Editing an antibody Fv against ThiS

The target is the sulfur carrier protein ThiS from Staphylococcus.

Target sequence: MVNTKEVSLMNLNINGDAFEIDRLMTIAELIECLEIEGKRIAIELNGQVIKRSLWPTYTLSDNDQIEILEFVGGG

Starting Fv: VH: QVQLQETGGGLVQPGASMKLSCKASGFRISIYPIYWVRQRPGQGLEWVAWINSSRDGTDYNDKVKGRATITRDTSSNTAYLQMSSLTSEDTAVYYCARYYKSKAYWGQGTTVTVSS VL: DIVLTQTPLTLPVSPGQRATISCRASQSLVFEGDSYLQWYQQKPGQPPKLLVYWATKLASGVPARFSGSGSGTDFTLTIHPVEPEDFATYFCQQDYTFRITFGGGTKLEIK

Predicted complex (target, then binder):
């Protein structure tokens, strides 16, 4: 047990709440993990809106500040 | 896994206030909009209030606007509905809900009875 | 608010026949290819039961004799064949907006 390979933990702030994850994931993977309907949300990451087309390839980083905002249909 | 539990119902007198609680488990209340919906005896379902996941956006049914307040406390993972000036028209089973792909996740409800 | 208008208010049918219930929305419920319209069944003294979501998709465990159709503003719930346990009230519901609304209901009655 000594020198067991440490798990790399990544800390996120999502809507002001602290989350700890144990692997790299993209924005799209986070949305799936959180069971959020992606059609009717906007994502701000560190103060910038991230286009939906980038979500599948945008990899999250430690201490990222994420705002998930749901909106009415038709937007 | 996802669960919502409403509490705080009971018998209240006309003109009184109430505060209902919606305790969530299996998910963080900070990342989903939360709804309050009620069903009067013998009636259909009626939306009461909504609070957004971020930025504290809220909205209310016109029947309760001005006397209802929806809030949440992320530290206790609980949403609240406070209503004042209760009348017999407010007698109902009250549900809180979270939606996923238009399917509601609701609790068992809490019954509020406003005696005349 | 989005108004959902159901017709008919009362629908007498005999077991084995087809029941058709209409719901009309005051505006389109389509967002990115999905119509945000649900159908519920409710029997006296019981909580509502989801039958159909996104206009056409059957909820888990719901018998195939139930089907939903339509898109945009005009929606239909069809029950064929009607079984004795299907006599109940049916209503549509929209969540296109956060101000969710419900139809007034259609009571399916034995003829």
């Amino acid at each position: 047990m000594v020198n067991t390979k440490e798990v790399s933990l990544m800390n996120l702030n999502i809507n002001g709440d602290a989350f700890e994850i144990d692997r790299l994931m993209t924005i799209a993977e986070l949305i799936e993990c959180l069971e959020i309907e992606g059609k009717r949300i906007a994502i701000e990451l560190n103060g910038q809106v991230i286009k939906r087309s980038l979500w599948p390839t945008y990899t999250l980083s430690d201490n990222d500040q994420i705002e998930i905002l749901e909106f009415v249909g038709g937007g | 896994q996802v669960q919502l539990q409403e509490t705080g119902g009971g018998l209240v007198q006309p003109g009184a206030s109430m505060k209902l609680s919606c305790k969530a488990s299996g998910f963080r209340i900070s990342i989903y909009p939360i709804y309050w919906v009620r069903q009067r005896p013998g009636q259909g379902l009626e939306w009461v209030a909504w609070i957004n996941s971020s930025r504290d956006g809220t909205d209310y049914n016109d029947k309760v606007k001005g006397r209802a307040t929806i809030t949440r406390d992320t530290s206790s993972n609980t949403a609240y509905l406070q209503m004042s000036s209760l009348t017999s028209e407010d007698t109902a089973v009250y549900y809180c809900a979270r939606y996923y792909k238009s399917k509601a996740y609701w609790g068992q409800g809490t019954t509020v009875t406003v005696s005349s | 608010d989005i108004v959902l208008t159901q017709t008919p208010l009362t629908l007498p049918v005999s077991p084995g026949q087809r029941a058709t219930i209409s719901c009309r929305a005051s505006q389109s419920l389509v967002f990115e290819g999905d119509s945000y319209l649900q159908w519920y069944q409710q029997k006296p003294g019981q909580p509502p039961k989801l039958l159909v979501y996104w206009a056409t998709k059957l909820a888990s465990g719901v018998p195939a004799r139930f089907s939903g159709s339509g898109s945009g503003t005009d929606f239909t719930l069809t029950i064929h064949p009607v079984e004795p346990e299907d006599f109940a009230t049916y209503f549509c519901q929209q969540d296109y907006t956060f101000r969710i609304t419900f139809g007034g209901g259609t009571k399916l009655e034995i003829k």

Every structure and binding outcome here was computed, not measured.

The first mutant combined heavy-chain Y100F and light-chain Y96A (each chain is numbered sequentially). Y100 had rested on target E35 and I36, while Y96 lay against G73 and G74 and hydrogen-bonded to R40 and G74. Predicted affinity declined, so the starting design remained the parent. F100 kept only E35, and A96 merely grazed the target. Lost contact may explain this, though the edits' shares were unclear.

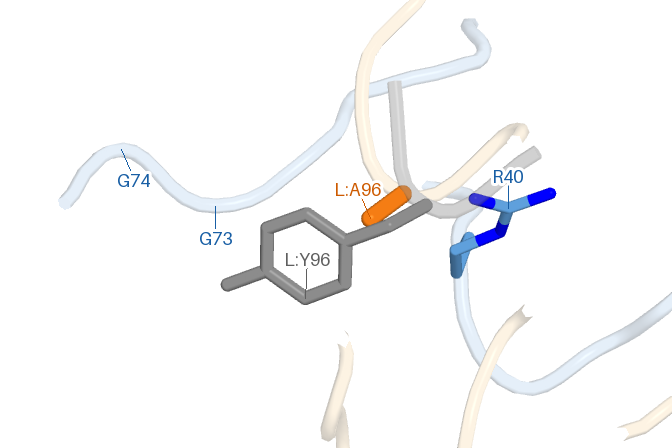
Light-chain Y96A near target R40, G73 and G74, with the old side chain gray, the new one orange and target residues blue. Only one of the repeated predictions is pictured each time, with dashes for its possible hydrogen bonds; the text follows the consensus of the predictions, so the two can differ.

Next came heavy-chain Y32F with light-chain D34F. Y32 had hydrogen-bonded to the backbone of target L34 and touched I36, and D34 had formed a salt bridge with K39. The computed verdict was strongly destabilizing for binding, and no reliable pose emerged. Phenylalanine offers neither a hydroxyl nor a charge, so either loss could have mattered.

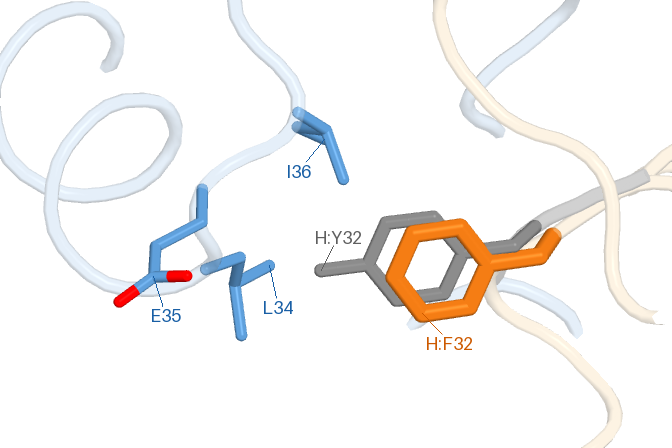
Heavy-chain Y32F near target L34, E35 and I36.

Light-chain F31Y altered a ring that sat against target K39, R40, F71, G73 and G74. With it, the modelled grip stayed about the same, and the parent was kept. Y31 retained only K39 and R40, suggesting that the other contacts contributed little.

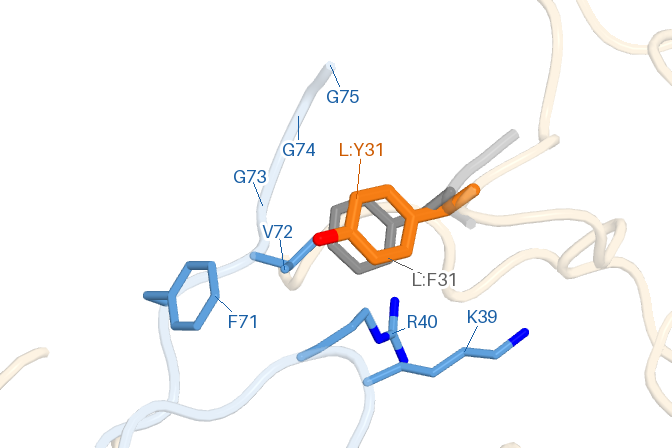
Light-chain F31Y near target K39, R40 and F71 through G75.

Heavy-chain S53D was paired with light-chain Y96T. S53 had hydrogen-bonded to the backbone of target I68, and Y96 had engaged R40, G73 and G74. The pair likely made a looser binder than the parent, and the model could not place it with confidence. Aspartate cannot normally donate a hydrogen bond and may have been repelled by target E67 and E70, though it was not tested alone.

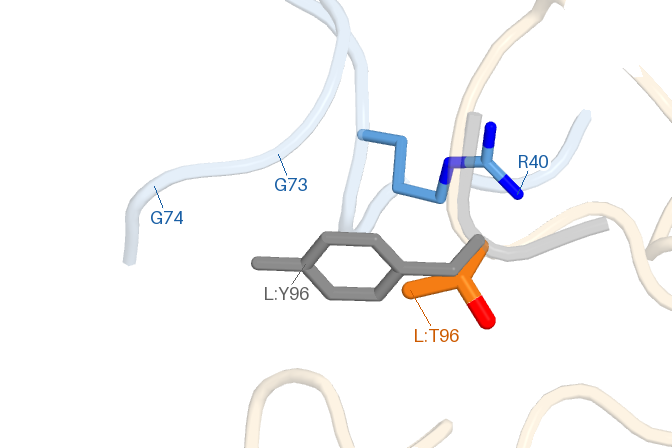
Light-chain Y96T near target R40, G73 and G74.

Heavy-chain R28W and Y32L went in together. R28 had lain across target D17 and F19, forming a salt bridge with D17 and a hydrogen bond to the A18 backbone; Y32 had met L34 and I36. Predicted binding deteriorated, with no trustworthy pose. Giving up the arginine's charge, the tyrosine's hydroxyl or both was a plausible cause.

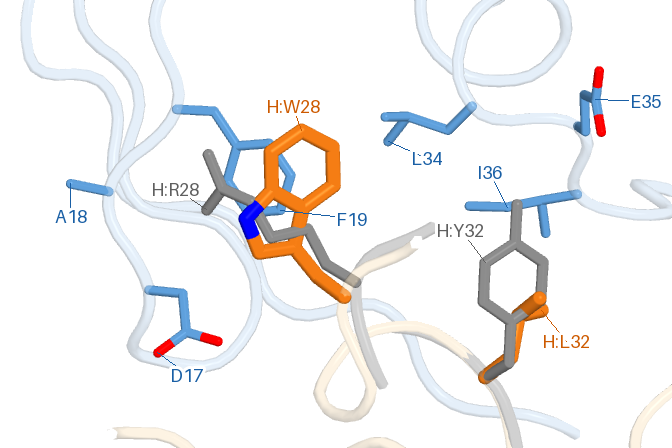
Heavy-chain R28W and Y32L near target D17, A18, F19, L34, E35 and I36.

Heavy-chain R28Y, again replacing the partner of target D17, came with light-chain Y36R. Y36 had hydrogen-bonded to target E37 and leaned on R40. The prediction was a severe impairment, and the pose was uncertain. Tyrosine could not supply the D17 salt bridge, and the new arginine may have been unwelcome beside target K39 and R40.

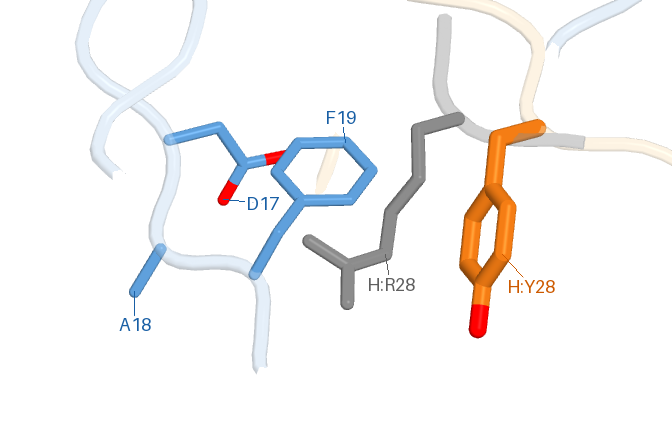
Heavy-chain R28Y laid onto the parent's pose, near target D17, A18 and F19.

Another mutant joined heavy-chain Y100K with light-chain F31N, replacing the rings against target E35 and I36 and against the patch around K39 and R40. Predicted affinity held steady, and the parent stayed. K100 still touched E35, while N31 only brushed the target. Light-chain W54 gained contact with E37 and K39, and heavy-chain S54 with L69, perhaps compensating. Neither ring appeared essential.

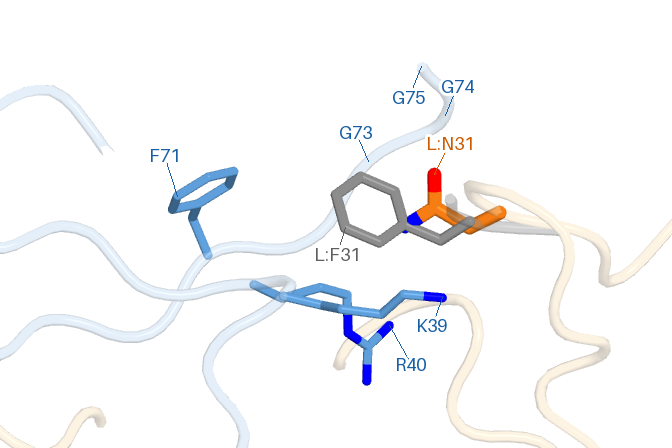
Light-chain F31N near target K39, R40, F71 and G73 through G75.

Heavy-chain P33I was tried with light-chain V30I. P33 had rested on target E70, whereas V30 had no consistent contact. The pair was computed to destabilize binding and gave no dependable pose. Proline restricts the backbone, so replacing it may have disturbed the first heavy-chain binding loop.

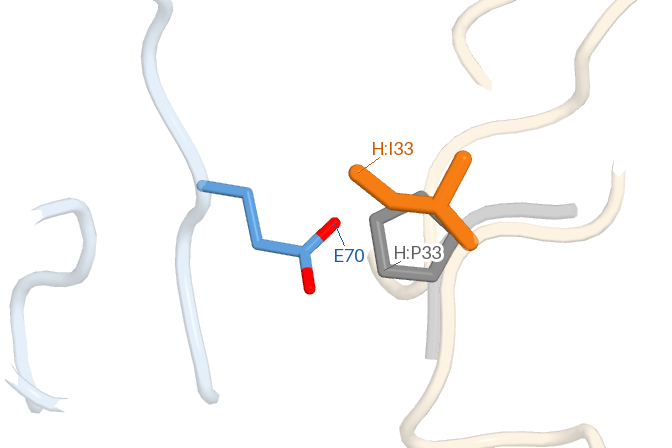
Heavy-chain P33I near target E70.

Heavy-chain S30A changed a serine that hydrogen-bonded to target D17 and, through its backbone, to N15. With alanine there, the modelled hold on the target loosened. A30 kept the N15 bond and still touched D17 but no longer bonded to it, and heavy-chain R28 lost its bond to A18. As a lone edit, this pointed to the serine hydroxyl as useful.

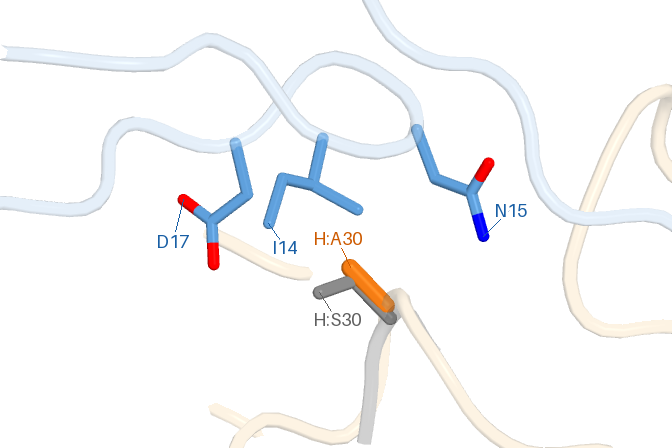
Heavy-chain S30A near target I14, N15 and D17.

Heavy-chain S30V and light-chain F31D then replaced that same serine and the ring beside target K39 and R40. They likely made a far looser binder, with no convincing pose. Valine lacks the hydroxyl for D17 and adds branched bulk, although the new aspartate could also have contributed.

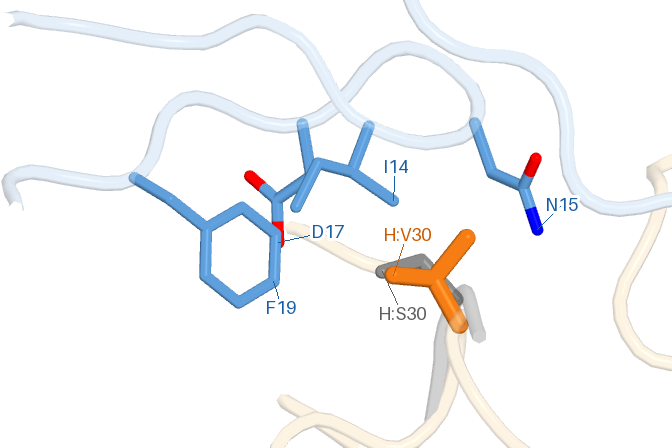
Heavy-chain S30V near target I14, N15, D17 and F19.

Heavy-chain N52S shortened a residue that hydrogen-bonded to the backbone of target E70. Predicted binding improved, and this mutant became the parent. S52 itself hardly reached E70, but the backbone of heavy-chain S53 gained bonds to N15 and E70, and heavy-chain I31 reached I68. Bonds from heavy-chain S53 to I68 and S54 to E67 were lost. The smaller side chain may have let the loop settle more favorably against the target.

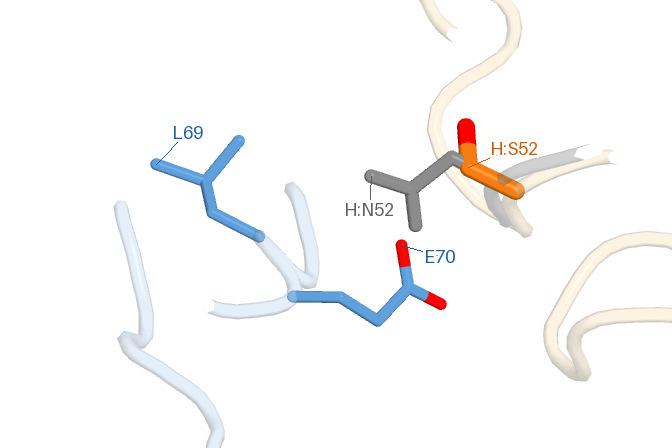
Heavy-chain N52S near target L69 and E70.

On that parent came heavy-chain G57E and Y100G. G57 had no lasting target contact, and Y100 lay on E35 and I36. This was a probable improvement by prediction, and both edits were carried forward. E57 made no steady contact and G100 scarcely met E35. However, heavy-chain K103 formed a salt bridge with target E35, light-chain E32 formed one with target R52, and heavy-chain S54 regained E67. Removing the ring may have freed the loop to pair charges, but neither edit was isolated.

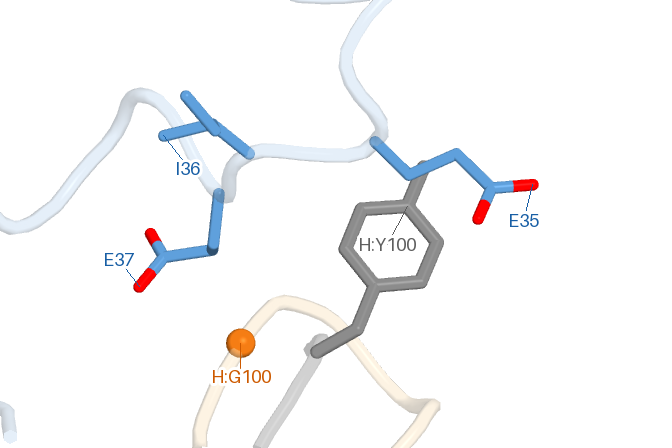
Heavy-chain Y100G near target E35, I36 and E37.

Heavy-chain S30T was combined with heavy-chain Y35D. S30 was bonded to target N15 and D17, while Y35 had no regular contact. Predicted affinity fell, and the parent was retained. T30 kept both bonds, but heavy-chain R28 lost F19 and heavy-chain S54 lost its bond to E67. The extra methyl may have shifted the loop, or D35 may have unsettled the antibody itself; the contacts did not decide it.

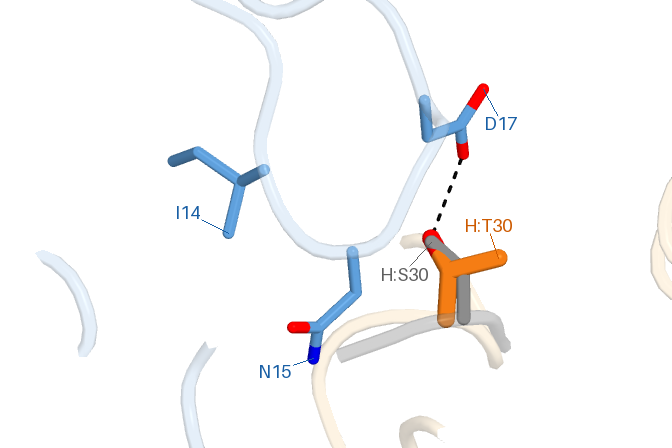
Heavy-chain S30T near target I14, N15 and D17.

Heavy-chain S53Y arrived with light-chain F98Y. In this parent, S53 hydrogen-bonded to target E70 and the I68 backbone, and F98 sat on V72. The computed verdict was neutral, so neither was kept. Y53 lay against I68 and E70 and preserved its backbone bond to E70, while Y98 only skimmed V72 and G73. New packing may have offset lost hydrogen bonds, suggesting that this site tolerated bulk better than negative charge.

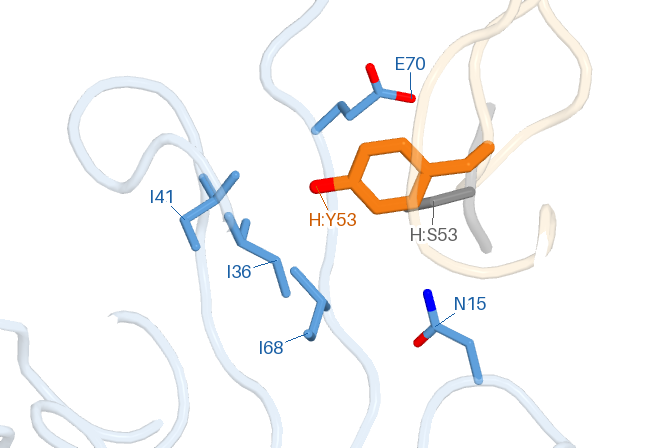
Heavy-chain S53Y near target N15, I36, I41, I68 and E70.

Heavy-chain W50I was then paired with light-chain Y96T. W50 had no stable target contact, and Y96 now made just a backbone-to-backbone bond with G74. With both edits present, the modelled hold tightened, giving a new parent. I50 and heavy-chain S52 both met target V72, while the T96 backbone and heavy-chain Y99 bonded to R40. The salt bridges from heavy-chain K103 to E35 and light-chain D95 to R40 disappeared. Isoleucine probably suited the nonpolar V72, though credit belonged to the pair. The earlier setback with Y96T may therefore have reflected S53D or the different parent.

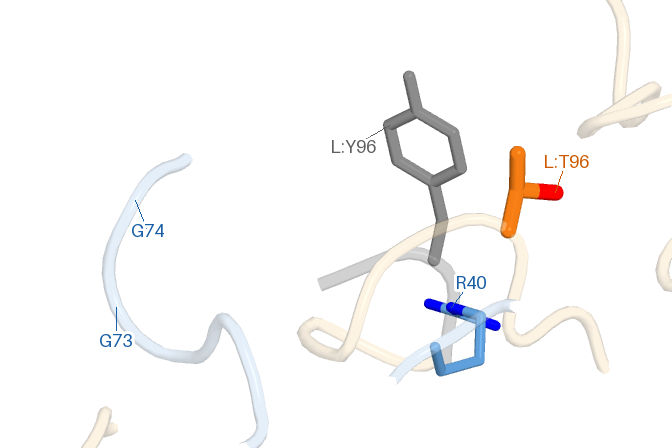
Light-chain Y96T near target R40, G73 and G74.

Light-chain V30I returned on its own, at a position without steady target contact. It likely made the binder neither tighter nor looser, and was not kept. I30 also stayed clear of the target, which made heavy-chain P33I the likelier cause of their earlier joint decline.

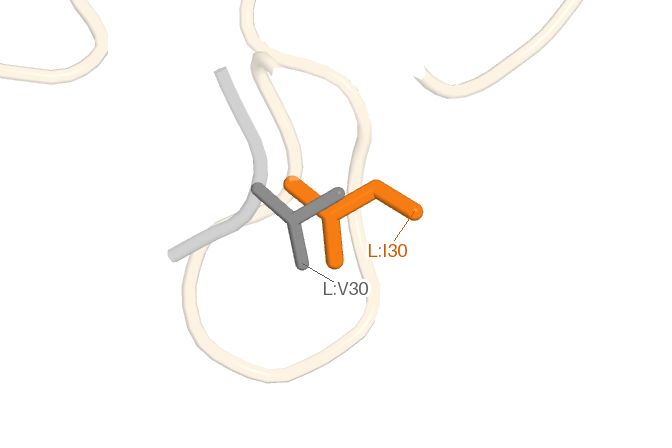
Light-chain V30I, with no target residue close enough to draw.

The best design carried heavy-chain W50I, N52S, G57E and Y100G plus light-chain Y96T. It was predicted to bind far better than the start, with a confidently modelled interface.

Final Fv: VH: QVQLQETGGGLVQPGASMKLSCKASGFRISIYPIYWVRQRPGQGLEWVAIISSSRDETDYNDKVKGRATITRDTSSNTAYLQMSSLTSEDTAVYYCARYGKSKAYWGQGTTVTVSS VL: DIVLTQTPLTLPVSPGQRATISCRASQSLVFEGDSYLQWYQQKPGQPPKLLVYWATKLASGVPARFSGSGSGTDFTLTIHPVEPEDFATYFCQQDTTFRITFGGGTKLEIK

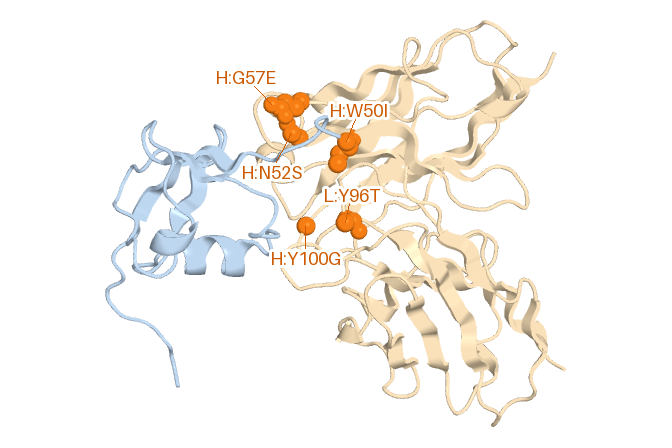
The final complex, with the target pale blue, the binder pale orange and side chains that differ from the start as orange spheres.

Overall, the predictions favor positive charges and hydrogen-bond donors facing this target's acidic residues. In the best design, heavy-chain R28 and S30 met target D17, R55 paired with E44 and E67, and R98 and K101 paired with E35 and E32, respectively. Heavy-chain S53 and S54 bonded along the stretch from E67 to E70, and heavy-chain Y32 to the L34 backbone. The target's basic side suited acids and hydrogen-bond partners: light-chain D34 paired with K39, light-chain E32 with R52, and the light-chain D95 and T96 backbones bonded to R40.

Nonpolar side chains belonged at heavy-chain I31, against target I14, F19 and L34, and at heavy-chain I50 and light-chain F98, around V72. The predictions also favor serine at heavy-chain 52 and accept the loss of the rings at heavy-chain 100 and light-chain 96. They argue most directly against removing the heavy-chain S30 hydroxyl. On weaker evidence from paired edits, they disfavor replacing heavy-chain R28, Y32 or P33 or light-chain D34 or Y36, and putting aspartate at heavy-chain 53.